The target is the anti-sigmaB factor antagonist from Bacillaceae.

Target sequence: MFLYELAKNGQNVDVYFKGDLDIEATEAMEAMFQEIRCFHTVSFDLSAVPFVDSTGIGLLVHFIDALKEDGKQVMIFGIQPEVNEVFRIVQLEEILGVPMFCQSRGDQLE

Starting nanobody, numbered sequentially along the chain: QVQLVESGGGLVQAGGSLRLACIASGRISSSNPMAWFRQAPGKEREFVAAIIFRGLFQYYGESVKGRFTISRDNAKNTVYLQMNRLKPEDTAVYFCAALRPGSFSFFKAEKYAFWGQGTQVTVSS

A model of the two together, with the target as the first chain:
């Protein structure tokens, strides 16, 4: 089961994903999209996302693109090694043009 | 106002090929997901293929994977479906569709807001 939690702070929102990023994430992403439309900066934390498949990539790509078209700043943190391998193979950071990090925001520069 | 017009359907022998085209007019972003669905008489509408993010990602239904190829010409705002090694079971009306803004389930027909009128594909044995 795919879930999300929001941590709101002014015009910023941190989104914490939990579960596999695949076809079952679709309903959660649709609901979340409506909830975060009012924020300017959105950071996603994938530290609880252990797996992504090709459908999950498509969902994420379309979702991030829609946020960027809406004028938002987007960043992605906490990418696990196995998921990062998939992201590197498809060159997701270059395609989306958003910062992506394996470490959480607090641990990024240790 | 968005219009989708399919073409390229027809009668073909089993093992043959057809290429469908879907020309979009109106305000559809090139990054908006577009898809082909098909419906045989007496059956539910079936997902065939989708193309998203300016043509960079393609997805296929299991019954057509390896035989069909979806592609997009962004300059012409046209989506194609190349259908190879056609089988009688591929006989259906094929519909082009564009995803409703704010939806992300690009494989579910009910999430599509804009539809073409369909083009008949008939595969004889």
């Amino acid at each position: 089961m795919f879930l999300y939690e929001l941590a709101k702070n002014g015009q910023n929102v941190d989104v914490y994903f939990k579960g596999d990023l695949d076809i079952e994430a679709t309903e959660a992403m649709e609901a979340m999209f409506q909830e975060i439309r009012c924020f300017h900066t959105v950071s996603f934390d994938l530290s609880a996302v252990p797996f992504v498949d090709s459908t999950g990539i498509g969902l994420l790509v379309h979702f991030i693109d829609a946020l960027k078209e809406d004028g938002k700043q987007v960043m992605i943190f906490g990418i696990q090694p196995e998921v990062n391998e998939v992201f590197r193979i498809v060159q997701l950071e270059e395609i989306l043009g958003v910062p992506m990090f394996c470490q959480s925001r607090g641990d990024q520069l240790e | 106002q968005v219009q989708l017009v399919e073409s390229g359907g027809g009668l073909v022998q089993a093992g043959g090929s057809l290429r469908l085209a879907c020309i979009a007019s109106g305000r559809i972003s090139s990054s908006n997901p577009m898809a082909w669905f098909r419906q045989a008489p007496g059956k539910e509408r079936e997902f065939v293929a989708a193309i998203i993010f300016r043509g960079l990602f393609q997805y296929y239904g299991e019954s057509v994977k390896g035989r069909f190829t979806i592609s997009r010409d962004n300059a012409k705002n046209t989506v194609y479906l190349q259908m190879n090694r056609l089988k009688p079971e591929d006989t259906a009306v094929y519909f082009c569709a564009a995803l409703r803004p704010g939806s992300f389930s690009f494989f579910k027909a009910e999430k599509y807001a804009f539809w073409g009128q369909g083009t008949q594909v008939t595969v004889s044995s």

All structures and binding changes described here are computed predictions, not laboratory measurements.

The first round makes F57L in CDR2, and the predicted effect is strongly negative. The binder's F57 lies against target I57 and V61, whereas the leucine variant yields no reliable pose. Leucine is also hydrophobic, so the ring's broad, flat shape probably matters. The starting design remains the incumbent.

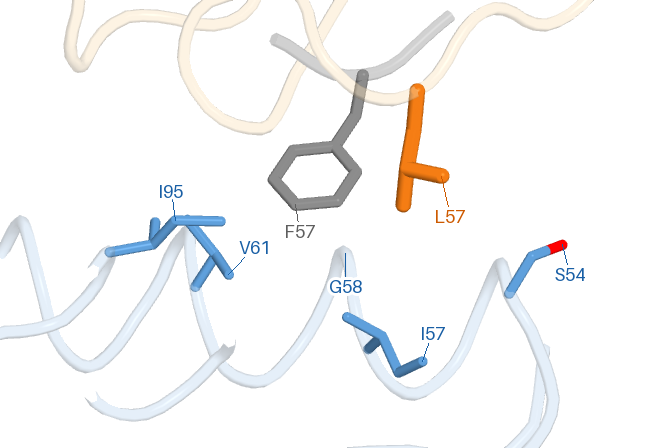
F57L near target I57, V61 and I95, with the old side chain gray, the new one orange and target residues blue. These views use one predicted model apiece and draw its polar contacts as dashes; the text goes by what most predictions agree on, which may be fewer bonds.

Round two, A113G in CDR3, brings a predicted gain and becomes the incumbent. Neither residue touches the target consistently, so the contacts do not explain the result.

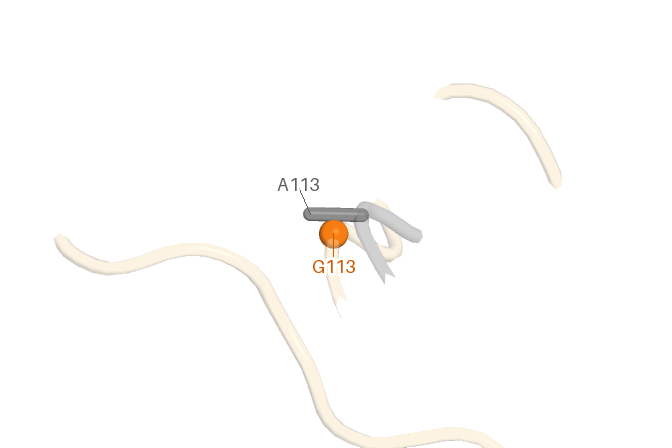
A113G, with no target residue close enough to draw.

Pairing P33V in CDR1 with Y59L in CDR2 is heavily disfavored by the calculation. Valine still meets target H62, as proline did. Tyrosine, however, hydrogen-bonded to the backbone of target S54 and G58 and rested against both and T55; leucine, with no polar group, keeps only T55. Binder S29 and S31 also lose hydrogen bonds to target E69 and D65, despite new contacts elsewhere. Neither substitution can be blamed alone, and both are dropped.

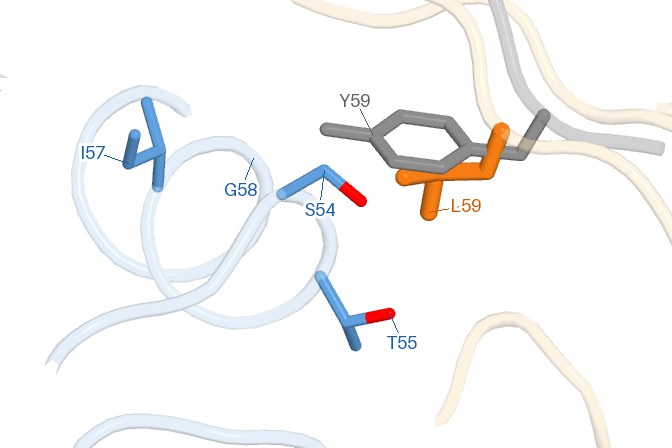
Y59L beside target S54, T55, I57 and G58.

With I52V in CDR2, predicted affinity decreases sharply. Isoleucine covers target G58, and the valine variant has no dependable pose. Glycine offers no side chain to meet halfway, so the binder may need isoleucine's extra reach. I52 stays.

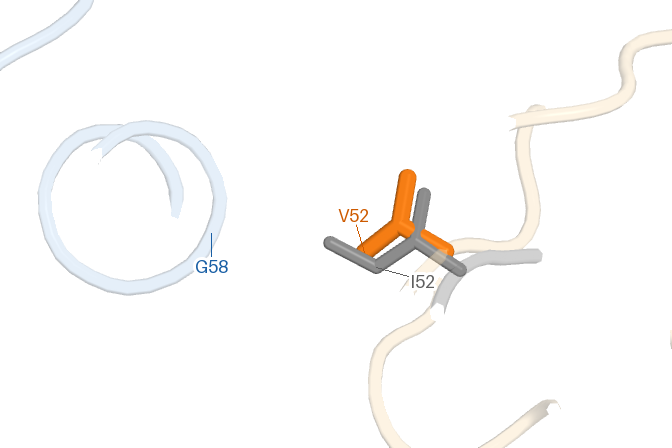
I52V opposite target G58.

Round five combines F53G in CDR2 with S103K in CDR3, and predicted affinity increases. Phenylalanine lay against target V61, D65, I95 and L96, while glycine only grazes G58 and V61. Neighboring binder R54 now reaches target I95 and hydrogen-bonds to its backbone, perhaps using the freed room. Lysine keeps serine's backbone hydrogen bond to target H62 and adds contact with E30, whose negative charge suits it. The credit cannot be divided, and both substitutions enter the incumbent.

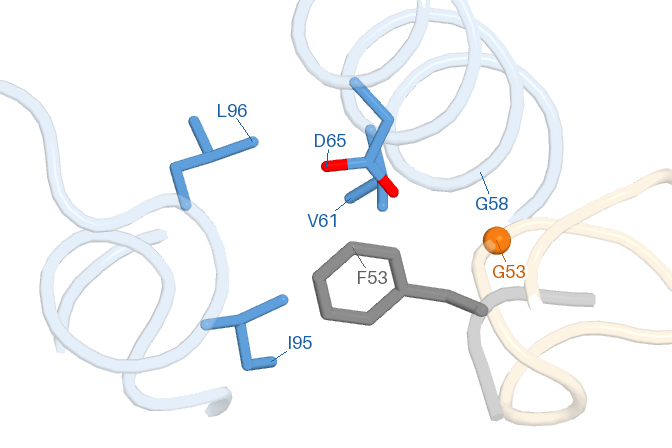
F53G among target G58, V61, D65, I95 and L96.

The predicted effect of S105D in CDR3 is positive. Serine hydrogen-bonded to target T26 and E30, whereas aspartate simply rests against T26. Losing these bonds and placing an acid near E30 would hardly suggest a gain, so the benefit may be indirect: binder F57 picks up target V61 and I95, and Y59 recovers its bond to the target's S54 backbone. D105 is carried forward.

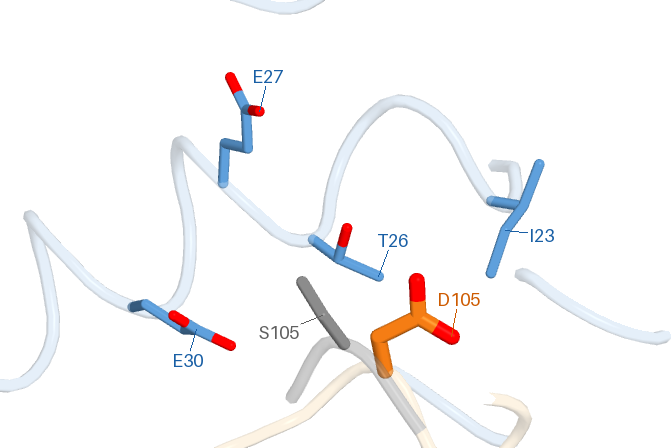
S105D near target I23, T26, E27 and E30.

L56V in CDR2 leaves predicted affinity essentially unchanged. Both side chains touch target I95, suggesting that a smaller aliphatic group suffices, although binder F104 loses its backbone hydrogen bond to target E30. The incumbent stands.

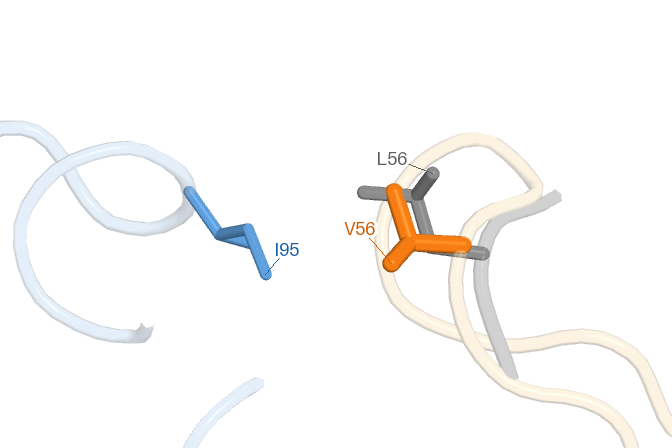
L56V next to target I95.

Round eight tries F57Y, for a large predicted loss. The ring still meets target I57 and V61 but no longer I95, and binder F107 loses target T55. A hydroxyl is probably hard to accommodate on this nonpolar surface. Since leucine also fared badly, the site appears to need both ring shape and nonpolar character, and F57 is retained.

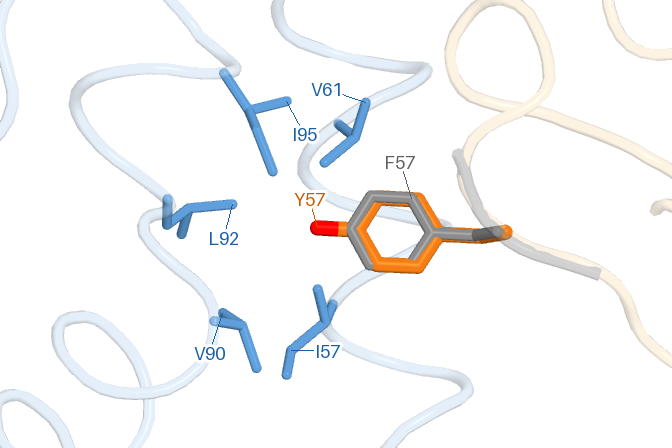
F57Y with target I57, V61, V90, L92 and I95.

The calculation disfavors S31N in CDR1 together with F107I in CDR3. Serine touched target D65 and hydrogen-bonded to E69, and phenylalanine covered target I23 and T55. Asparagine hardly reaches either acid, and isoleucine only brushes I23. Binder S29 also loses its bond to target E69, and F57 loses target V61 and I95. Either substitution could be responsible, and neither is kept.

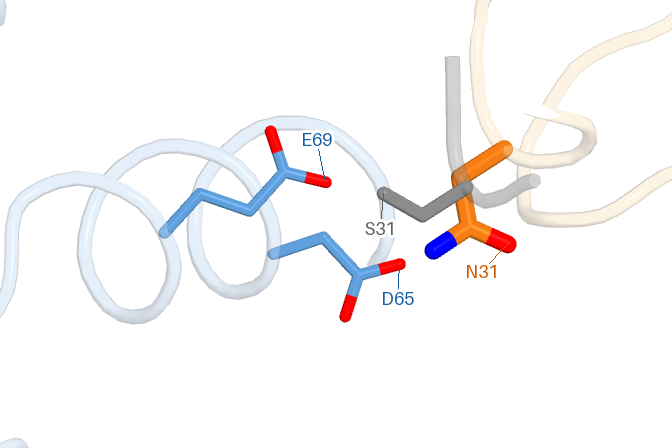
S31N facing target D65 and E69.

Round ten joins Y59W to L99I in CDR3, and the predicted effect is severely negative. In the incumbent, Y59 bonds to the target backbone at S54 and G58, and L99 lies against target H62. The variant has no trustworthy pose. A larger ring or branching nearer the backbone could each disturb the fit, and the pair is discarded.

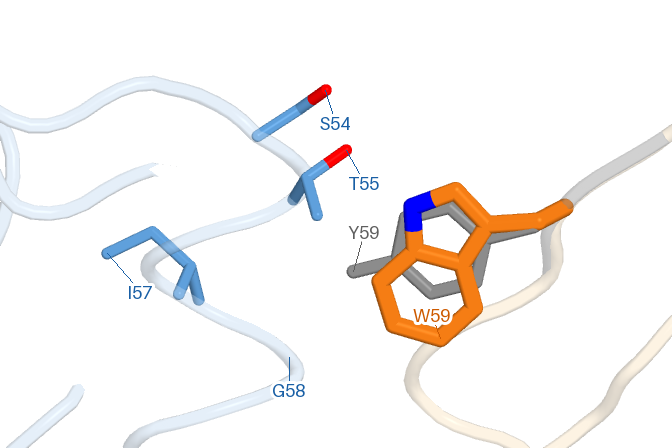
Y59W laid onto the earlier design's pose, near target S54, T55, I57 and G58.

For K103H, the calculation is neutral. Lysine's salt bridge with target E30 gives way to a hydrogen bond and packing from histidine, while the backbone bond to target H62 persists. A polar partner for E30 thus seems sufficient, even without a full positive charge. The incumbent keeps K103.

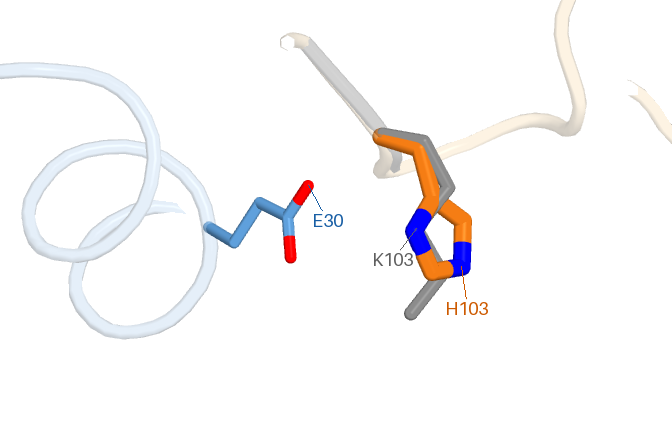
K103H beside target E30.

L56I makes no appreciable difference to predicted affinity. Isoleucine meets target I95 as leucine and valine do, so this contact appears tolerant of aliphatic shape. Binder F106 gains target G58, while F104 again loses its backbone bond to target E30. L56 remains.

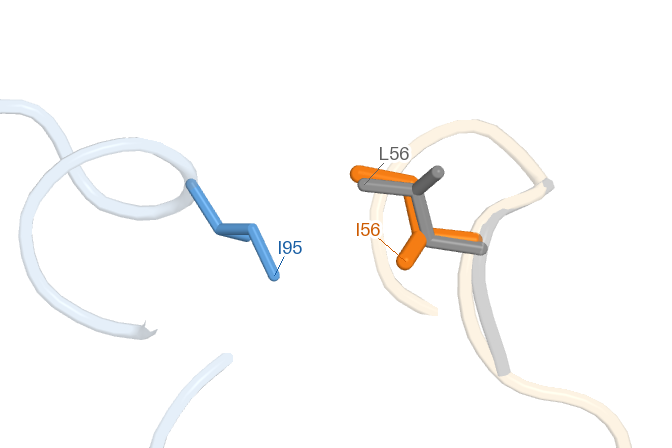
L56I against target I95.

A steep predicted loss follows Y59S with F107E. The incumbent's rings cover target S54, T55 and I23 between them, and the variant cannot be placed with confidence. Serine is probably too short to reproduce tyrosine's hydrogen bonds, and glutamate brings a charge to nonpolar I23. Their shares are unknown, and both are set aside.

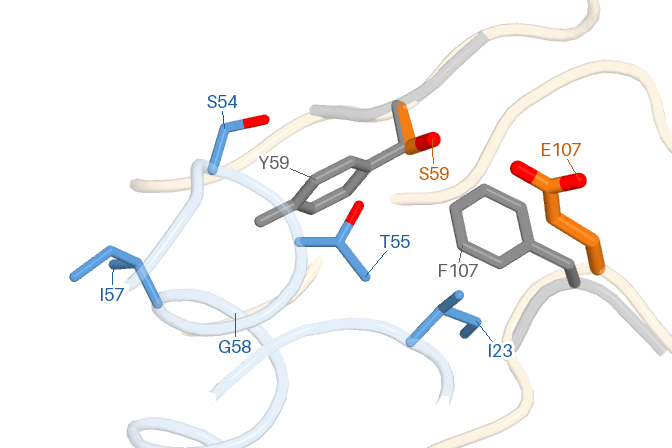
Y59S and F107E laid onto the earlier design's pose, near target I23, S54, T55, I57 and G58.

Round fourteen introduces G102M in CDR3, and predicted affinity decreases. Glycine only skims target E30, F33 and Q34, whereas methionine settles against F33, Q34 and R37. The added contact does not pay, perhaps because the loop needs glycine's compactness or backbone freedom. G102 stays.

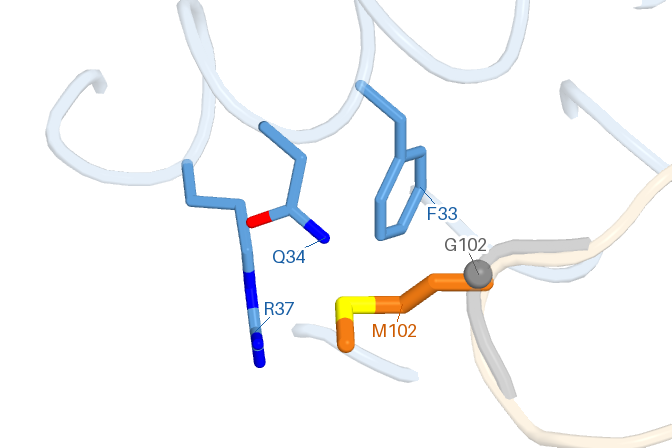
G102M beside target F33, Q34 and R37.

At the same position, G102V is strongly disfavored by the calculation. Glycine's light contact gives way to a model with no credible pose. Valine branches close to the backbone and cannot bend away as methionine can, which may explain the greater penalty. The incumbent is unchanged.

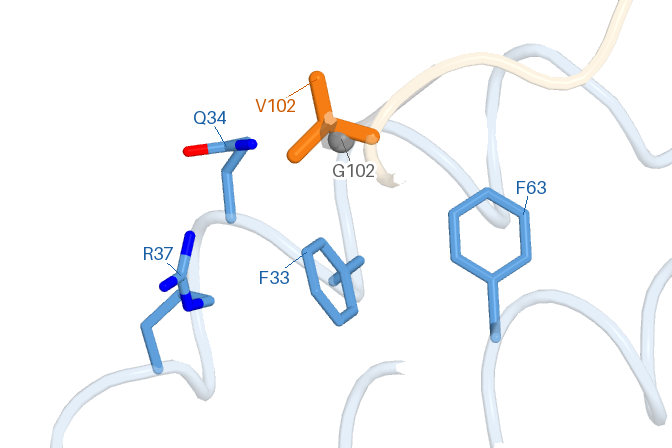
G102V near target F33, Q34, R37 and F63.

D105G produces a predicted loss. Aspartate rests on target T26, while glycine scarcely touches T26 or E30. Since aspartate also outperformed serine, its side chain may both fill this spot and steady the loop. D105 is retained.

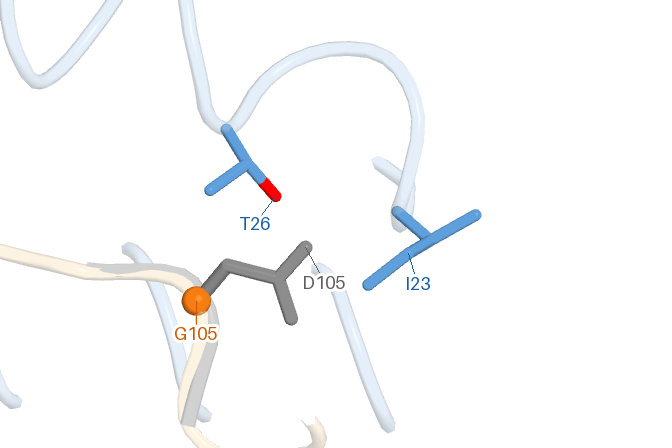
D105G near target I23 and T26.

With Y59W alone, the predicted effect is negative. Tryptophan hydrogen-bonds to target T55 and lies against T55 and G58, but gives up tyrosine's bonds to the S54 and G58 backbone; binder F107 also loses target T55. Every replacement for Y59 has accompanied a loss, suggesting that its precisely placed hydroxyl matters. The penalty is milder than in round ten, so L99I probably added to that one. Y59 stays.

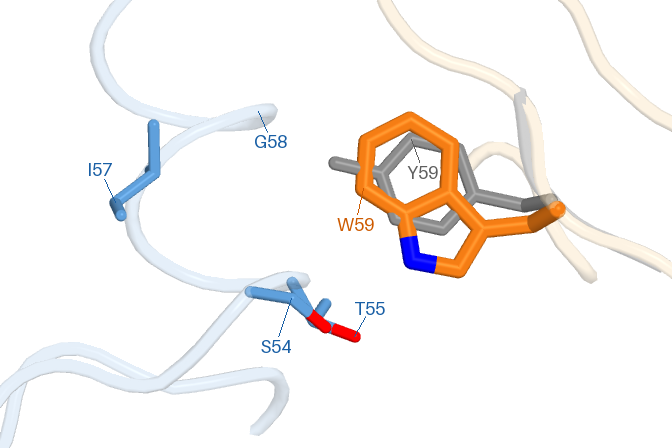
Y59W with target S54, T55, I57 and G58.

The best design is the incumbent from round six, carrying F53G, S103K, S105D and A113G. It has a confidently modelled interface and a large predicted gain over the start.

Final sequence: QVQLVESGGGLVQAGGSLRLACIASGRISSSNPMAWFRQAPGKEREFVAAIIGRGLFQYYGESVKGRFTISRDNAKNTVYLQMNRLKPEDTAVYFCAALRPGKFDFFKAEKYGFWGQGTQVTVSS

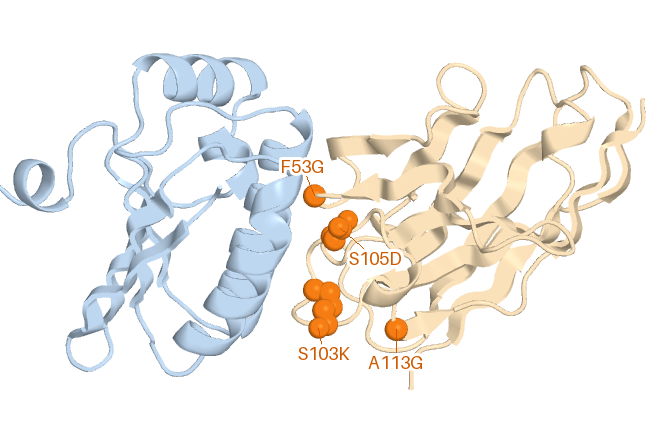
The final complex, with the target pale blue, the binder pale orange and side chains that differ from the start as orange spheres.

The predictions favor a binder that fits this largely helical surface closely through CDR2: phenylalanine at 57 against target I57, V61 and I95, isoleucine at 52 over target G58, and tyrosine at 59 bonding to the target backbone at S54 and G58. Position 56 accepts leucine, valine or isoleucine. In CDR3, the calculation prefers glycine at 102 and 113, lysine or histidine at 103 facing target E30, and aspartate at 105 against target T26.

Other modelled contacts were never tested alone. Binder F104 lies among target M29, E30, F33, H62 and F63, F106 meets target L59, F107 covers target I23 and T55, and P33 and L99 touch target H62. The target's acids take polar partners, with binder R54 at D65, K111 at E30, and S29 and S31 at E69.

The calculation argues against shortening I52, removing the ring or adding a hydroxyl at 57, replacing Y59, stripping the side chain from 105, and adding bulk at 102, even when that bulk makes new contacts.